Side-chain changes in a nanobody against a Porphyromonas MmcQ-like protein

The target, an MmcQ-like protein from Porphyromonas: MTDIIQVREFCLSLPEATESFPFDDQTLVFKVMGKIFAIIPLDEEKESVALKSTEEVARKIRERYDSNVIPAPHLNKKYWSRIRLQREIPSALVEQLIKHSYCCVVKKLPKYLIKEYPQLLSVDDEAFDF

The starting nanobody, numbered sequentially along the chain: QVQLVESGGGLVQAGGSLRLSCAASGSISRFYIDGWYRQAPGKQRELVATIIDSGLTNYADSVKGRFTISRDNAKNTVYLQMNSLKPEDTAVYYCRHRAFGYGRSEPYWGQGTQVTVSS

Predicted starting complex, target first:
């Protein structure tokens, strides 16, 4: 994934994913069952995506990619990172991080939603190879 | 490149209706956001409504329920149906097209069309 068009298309390919502008016309938000799993800021010159992860994954990716992966502004910095879509960031890693964020969010959904929408569990949260 | 031409402005009595059109020409990306903005004398340009390629819309609170943004993809034209117009809707209305991808993108703006609502 090398640009926000590809990131957007991938986010929307995930089960029950929706897009919206809940805050303003320049912050594209992706939700599953009403919970945010990805954010694309549209008012920035450098393309990026904000994603949720476990605290351990956040720490490791920020350490490995330094200035290209930082704590996300205006979000819980423990779990939310901003990933700059640049050559130094492997496109396979961006895809893996989007799936991881989706899975982190789905894991905390009420069980009745998982029962009603079992496809939410079809996304693989693969282990990261750091 | 994209060129935008607005039309449909004019003078209307309060409570009346107008339909603005914004015809786009040139190369259109598959991910874009189209919008209408307005600027009254002495004020900053403000958002009125947006629509993206998937059809998702967003409206300023001051126009919700009165204005409708829509798009005819075959004509590459964006519309703003303005109903129940008020004197405070008086402004120059600008359409905006912003396409995404390939790094940075800048918005394209139309030249503007005047809407005047008399009491």
């Amino acid at each position: 994934m090398t640009d926000i068009i590809q990131v957007r298309e991938f986010c929307l390919s995930l089960p029950e994913a929706t897009e919206s502008f809940p805050f303003d016309d320049q912050t594209l938000v992706f939700k599953v069952m009403g919970k945010i799993f990805a954010i694309i800021p549209l008012d920035e010159e450098k393309e990026s995506v904000a994603l949720k992860s476990t605290e351990e994954v956040a720490r490791k990716i920020r350490e490995r990619y330094d200035s290209n992966v930082i704590p996300a502004p205006h979000l819980n910095k423990k779990y939310w990172s901003r990933i700059r879509l640049q050559r130094e960031i492997p496109s396979a890693l961006v895809e893996q991080l989007i799936k991881h964020s989706y899975c982190c969010v789905v894991k905390k959904l009420p069980k009745y939603l998982i029962k009603e929408y079992p496809q939410l569990l079809s996304v693989d949260d693969e282990a990261f190879d750091f | 490149q994209v060129q935008l031409v607005e039309s449909g402005g004019g003078l209307v009595q309060a409570g009346g209706s107008l339909r603005l059109s914004c015809a786009a020409s040139g190369s259109i990306s598959r991910f874009y956001i189209d919008g209408w903005y307005r600027q009254a004398p002495g004020k900053q340009r403000e958002l009125v409504a947006t629509i993206i390629d998937s059809g998702l819309t967003n409206y300023a609170d001051s126009v919700k329920g009165r204005f409708t943004i829509s798009r005819d993809n075959a004509k590459n034209t964006v519309y703003l149906q303005m109903n129940s117009l008020k004197p405070e809707d008086t402004a120059v209305y600008y359409c905006r097209h912003r396409a995404f991808g390939y790094g940075r993108s800048e918005p394209y703006w139309g030249q503007g069309t005047q809407v005047t609502v008399s009491s």

All structures and effects on binding described here are computed predictions, not measurements.

The first design changed the nanobody's isoleucine 52 to leucine in CDR2 and tyrosine 102 to serine in CDR3. Ile52 lay against the target's Phe21, while Tyr102 had no lasting contact. The result was a better predicted binder and became the parent sequence. Leu52 reached target Glu19 as well as Phe21, and Ser102 stayed free. Leucine's different branching may fit this surface better, though neither change was tested alone.

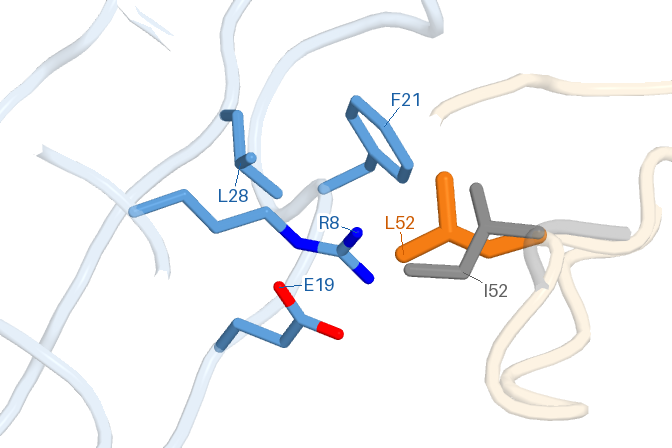
Isoleucine 52 to leucine near target Arg8, Glu19, Phe21 and Leu28, with the old side chain gray, the new one orange and target residues blue. Each close-up shows one of several predicted models, with close polar atoms joined by dashes; some don't hold up in repeat predictions, and the text doesn't count them.

Next came phenylalanine 100 to methionine in CDR3, where the ring rested on the target's Leu42. The modelled interaction got much weaker, and the change was dropped. The nanobody could no longer be placed reliably. Methionine is also hydrophobic, so the site may need the broad, rigid face of a ring.

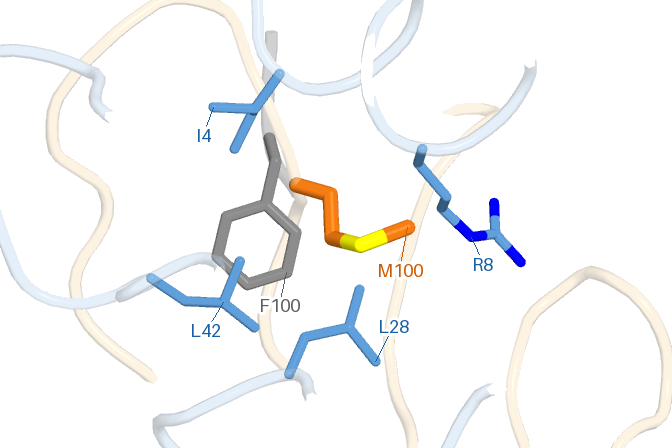
Phenylalanine 100 to methionine, with target Ile4, Arg8, Leu28 and Leu42.

In CDR1, a design changed phenylalanine 31 to glutamine. Phe31 nestled among the target's Ile4, Ile5, Arg8 and Leu28. This design was predicted to bind far worse, had no dependable pose and was set aside. A polar amide is probably a poor substitute for a ring in such greasy surroundings.

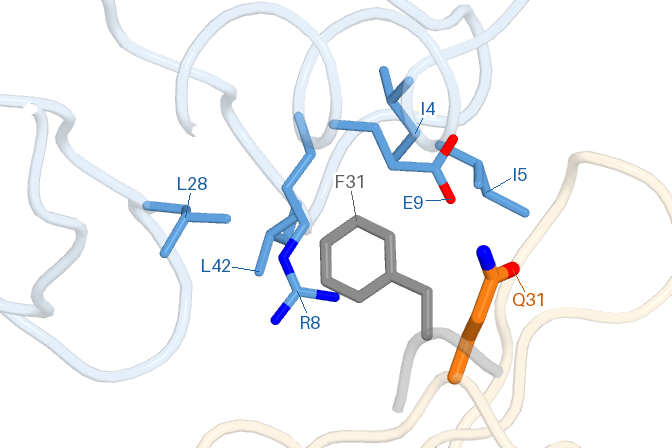
Phenylalanine 31 to glutamine, overlaid on the parent's pose, with target Ile4, Ile5, Arg8, Glu9, Leu28 and Leu42.

Arginine 96 to lysine and arginine 98 to phenylalanine were made together in CDR3. Arg96 formed a salt bridge with the target's Asp25, and Arg98 hydrogen-bonded to the backbone of target Leu42. The pair gave a much poorer predicted binder and was not kept. Its placement was uncertain. Lysine retains the charge with less reach and phenylalanine cannot donate a hydrogen bond, so either could have been responsible.

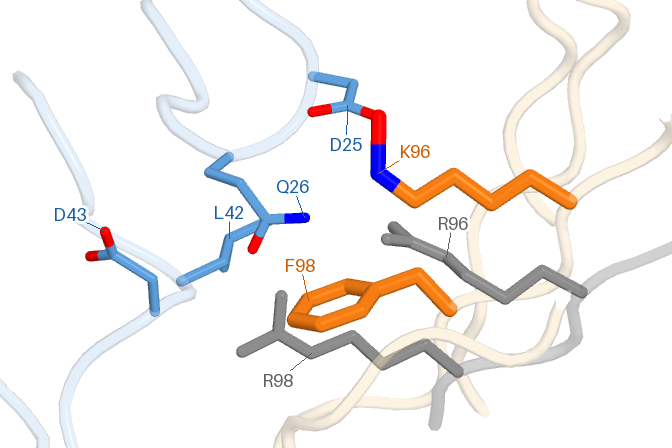
Arginine 96 to lysine and arginine 98 to phenylalanine, with target Asp25, Gln26, Leu42 and Asp43.

Another CDR3 change was glycine 101 to aspartate, at a residue that only grazed the target's Ile5 and Glu47. The modelled interaction weakened sharply, so the glycine stayed. No clear pose emerged. Any side chain may crowd this spot or restrict the loop, and an acidic one could also repel target Glu47.

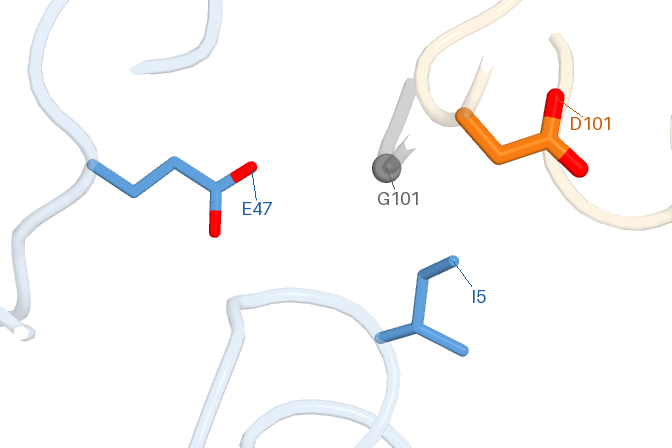
Glycine 101 to aspartate, with target Ile5 and Glu47.

The following design combined aspartate 53 to tyrosine in CDR2 with glycine 101 to proline. Asp53 made a salt bridge to the target's Arg8, and Gly101 again just skimmed target Ile5 and Glu47. It was predicted to bind much worse and was discarded. With no trustworthy pose, the lost charge pair and a stiffened loop were both plausible causes.

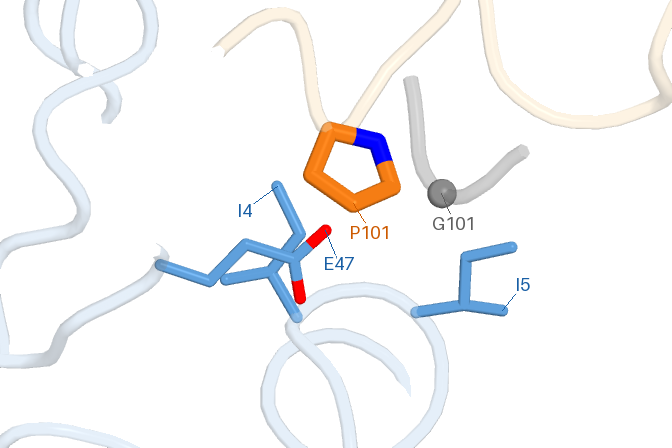
Glycine 101 to proline, overlaid on the parent's pose, with target Ile4, Ile5 and Glu47.

Asparagine 58 to isoleucine altered a CDR2 residue in faint contact with the target's Phe21. The modelled interaction got stronger, and this design became the parent sequence. Ile58 settled against target Phe21 and Asp25, while the backbone of the nanobody's Gly101 gained a hydrogen bond to target Glu47. A branched hydrocarbon probably covers the exposed ring better than a small amide does.

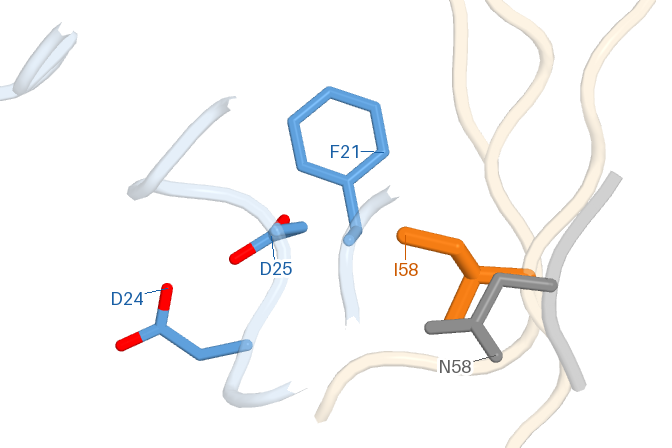
Asparagine 58 to isoleucine, with target Phe21, Asp24 and Asp25.

Leucine 52 to histidine replaced the side chain lying across the target's Glu19 and Phe21. The outcome was a far poorer predicted binder, and leucine was retained. The complex had no settled arrangement. A flat, polar ring may fit badly in a space that suits an aliphatic side chain.

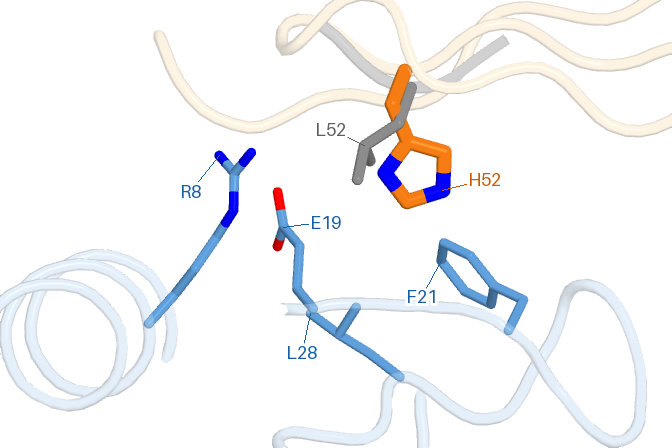
Leucine 52 to histidine, with target Arg8, Glu19, Phe21 and Leu28.

Arginine 96 to phenylalanine was then made alone. In the current parent sequence, Arg96 only brushed the target's Gln26. The design was predicted to bind far worse and was rejected. It could not be positioned with confidence, which so light a contact does not explain. Arg96 may support CDR3 or supply useful charge near an acidic target loop.

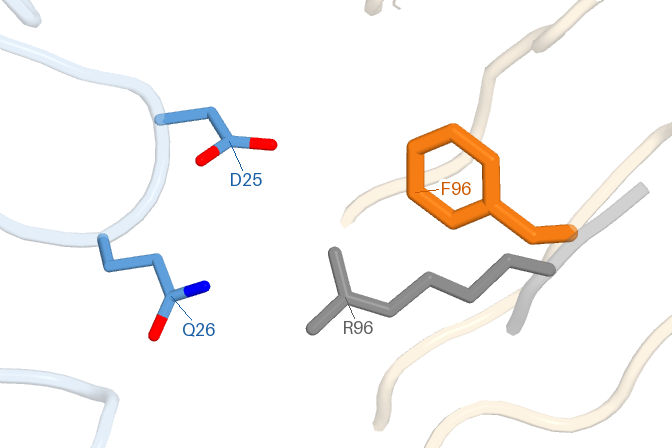
Arginine 96 to phenylalanine, with target Asp25 and Gln26.

One design paired arginine 30 to leucine in CDR1 with arginine 98 to proline. Arg30 leaned on the target's Ile5 and formed a salt bridge with its Glu9, while Arg98 hydrogen-bonded to target Gln26 and the Leu42 backbone. The modelled interaction became much weaker, and neither change was kept. The pose was unreliable. Neither replacement can make those polar bonds, and proline may also have bent CDR3.

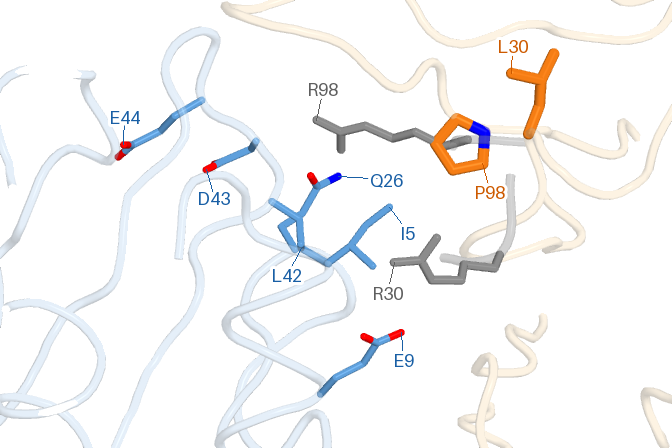
Arginine 30 to leucine and arginine 98 to proline, overlaid on the parent's pose, with target Ile5, Glu9, Gln26, Leu42, Asp43 and Glu44.

In CDR2, serine 54 to tyrosine replaced a hydrogen-bond partner of the target's Glu19. This was a much poorer predicted binder, so serine remained. No convincing pose was found. Tyrosine also has a hydroxyl, but holds it much farther out, on a ring that may not fit.

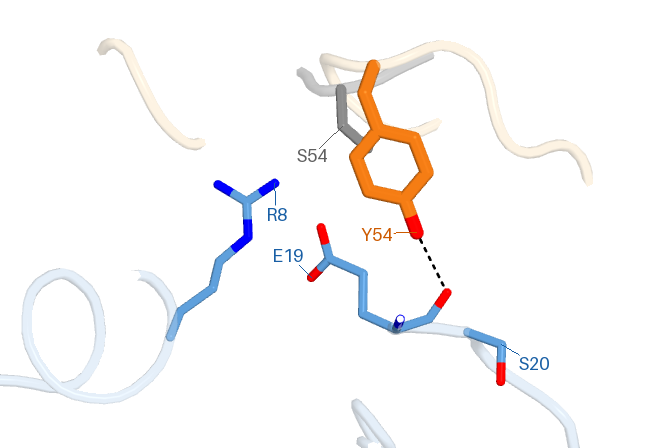
Serine 54 to tyrosine, with target Arg8, Glu19 and Ser20.

Arginine 30 to lysine came next, together with arginine 96 to asparagine. Arg30 contacted the target's Ile5 and Glu9, and Arg96 lightly touched its Gln26. The design was predicted to bind much worse and was abandoned. Its pose was doubtful. Since replacing Arg96 alone had already been costly, this said little about whether lysine could serve at position 30.

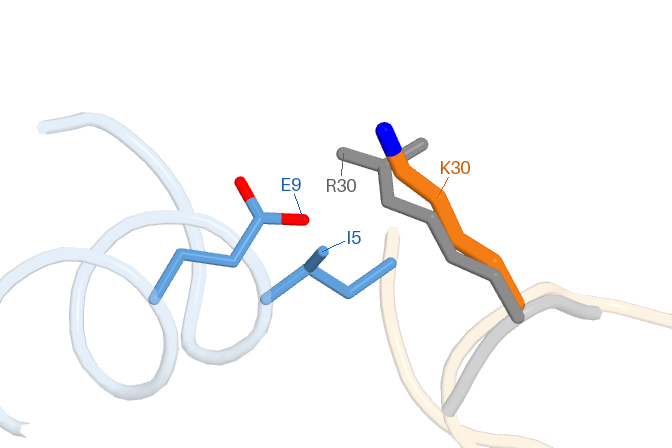
Arginine 30 to lysine, with target Ile5 and Glu9.

Two side chains were then shortened, isoleucine 33 to valine in CDR1 and leucine 56 to valine in CDR2. Ile33 grazed the target's Phe21, Asp25 and Leu42, while Leu56 covered its Glu19, Ser20 and Phe21. The modelled interaction got much stronger, making this the new parent sequence. Val56 kept the same partners, and Val33 still skimmed target Phe21 and Leu42. Elsewhere, the nanobody's Thr50 now pressed against target Asp25 and hydrogen-bonded to it, and Ile58 reached target Asp24. Less bulk at one or both positions may have let the surfaces sit closer.

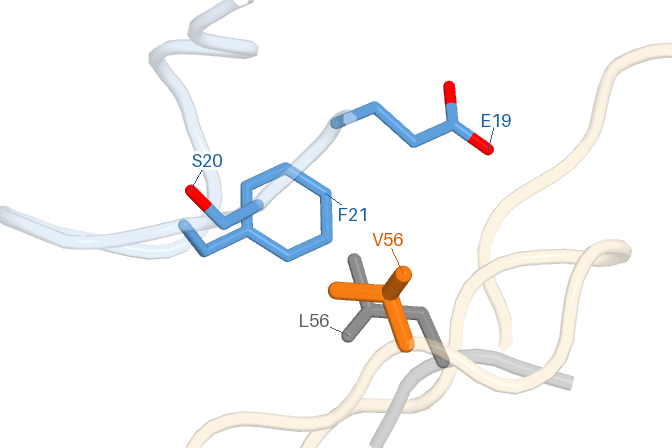
Leucine 56 to valine, with target Glu19, Ser20 and Phe21.

Threonine 50 to serine and aspartate 53 to serine followed, both in CDR2. Thr50 held the target's Asp25 through packing and a hydrogen bond, and Asp53 paired with target Arg8. The design was a far poorer predicted binder and was not carried forward. The pose shifted, and neither serine kept a stable contact. Val56 also parted from target Glu19 and Ser20, and Arg98 from target Gln26. Losing the methyl group, the charge or both probably loosened the fit.

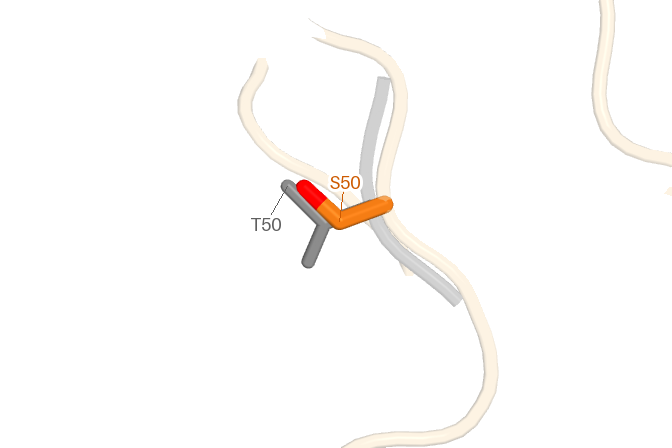
Threonine 50 to serine, with the parent laid onto the new pose and no target residue near enough to draw.

Proline 107 to aspartate changed a CDR3 residue with no regular target contact. This design was predicted to bind better and took over as the parent sequence. Asp107 also stayed off the target, but the nanobody's Arg98 traded its bonds to target Gln26 and Leu42 for a salt bridge and backbone hydrogen bond with Asp25. Val33 sat more firmly on target Phe21, while Phe100 lost contact with target Ile4. The effect was presumably indirect, perhaps because removing proline let the loop rearrange.

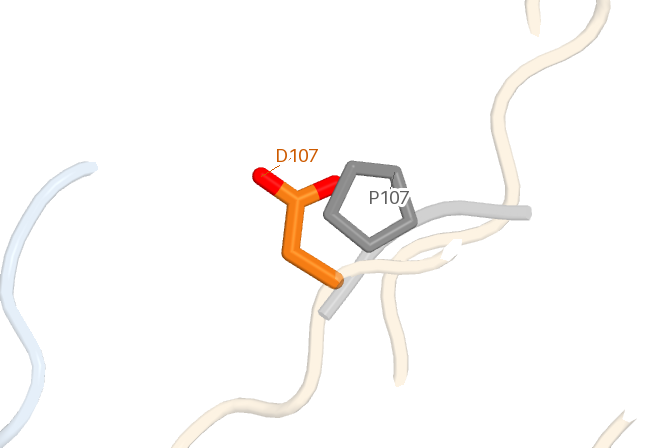
Proline 107 to aspartate, with no target residue near enough to draw.

A further design joined arginine 98 to glutamate with phenylalanine 100 to tyrosine. Arg98 gripped the target's Asp25, and Phe100 lay on its Leu42. The modelled interaction was far weaker, and the parent sequence stood. No firm pose resulted. Glutamate would likely repel target Asp25, though tyrosine's added hydroxyl could also have contributed.

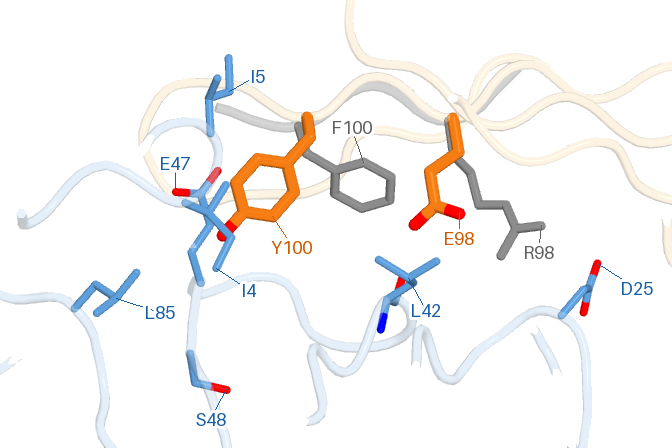
Arginine 98 to glutamate and phenylalanine 100 to tyrosine, overlaid on the parent's pose, with target Ile4, Ile5, Asp25, Leu42, Glu47, Ser48 and Leu85.

Leucine 52 to phenylalanine enlarged a residue that by now touched the target's Glu19, Phe21 and Leu28. It was predicted to bind far worse, and leucine stayed. Phe52 contacted target Phe21 and Asp25 instead. Although Phe100 regained target Ile4, Val56 lost target Glu19 and Ser20, and Ile58 lost target Asp24. The ring probably pushed CDR2 away, which fits the poor showing of histidine here.

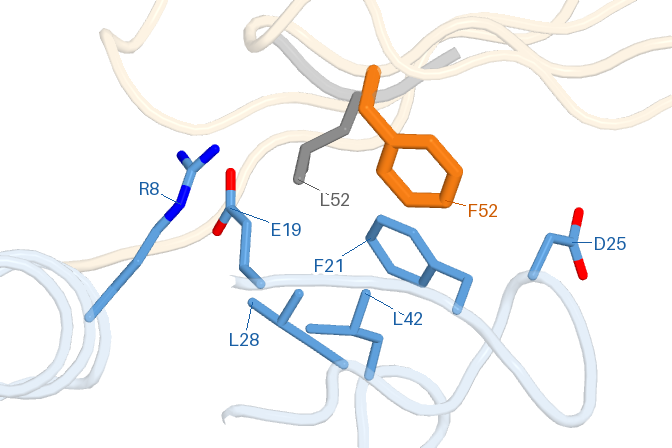
Leucine 52 to phenylalanine, with target Arg8, Glu19, Phe21, Asp25, Leu28 and Leu42.

The best design overall carried Val33, Leu52, Val56, Ile58, Ser102 and Asp107. It was a far better predicted binder than the starting nanobody, with a confidently modelled interface.

Its sequence: QVQLVESGGGLVQAGGSLRLSCAASGSISRFYVDGWYRQAPGKQRELVATILDSGVTIYADSVKGRFTISRDNAKNTVYLQMNSLKPEDTAVYYCRHRAFGSGRSEDYWGQGTQVTVSS

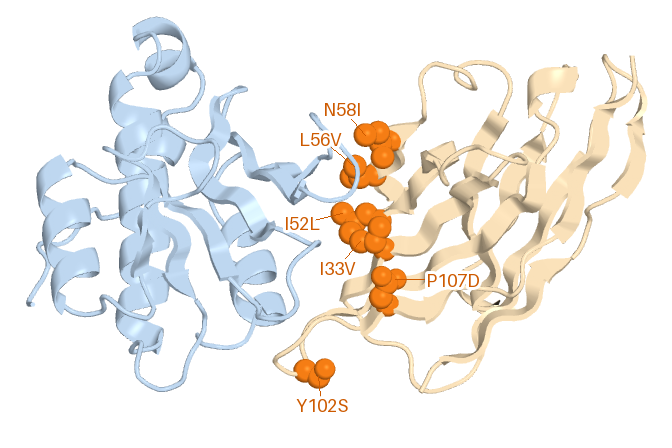
The final complex, with the target pale blue, the nanobody pale orange and side chains that differ from the start as orange spheres.

For this target, the predictions favor compact aliphatic side chains around its Phe21, supplied by the nanobody's Val33, Leu52, Val56 and Ile58. They also favor phenylalanine at nanobody position 31, against target Ile4, Ile5, Arg8, Leu28 and Ile40, and at position 100, against target Leu42.

Polar partners complete the modelled interface. Target Asp25 is held by the nanobody's Tyr37, Thr50 and Arg98, with Leu47 alongside. Target Glu9 pairs with Arg30, target Arg8 with Asp53, and target Glu19 with the small hydroxyl side chain of Ser54. Arg30, Thr50, Asp53 and Arg98 were only changed in pairs, so their individual worth is uncertain. In CDR3, Gly101, Arg104 and Ser105 hydrogen-bond to the target loop spanning Glu44 to Glu47, largely through backbone atoms.

The predictions argue against rings at nanobody positions 52 and 54, a polar residue at 31, methionine at 100, and replacing Gly101 or Arg96. Light contact did not make a position safe to change, and aspartate in place of proline at 107 was favored without touching the target at all.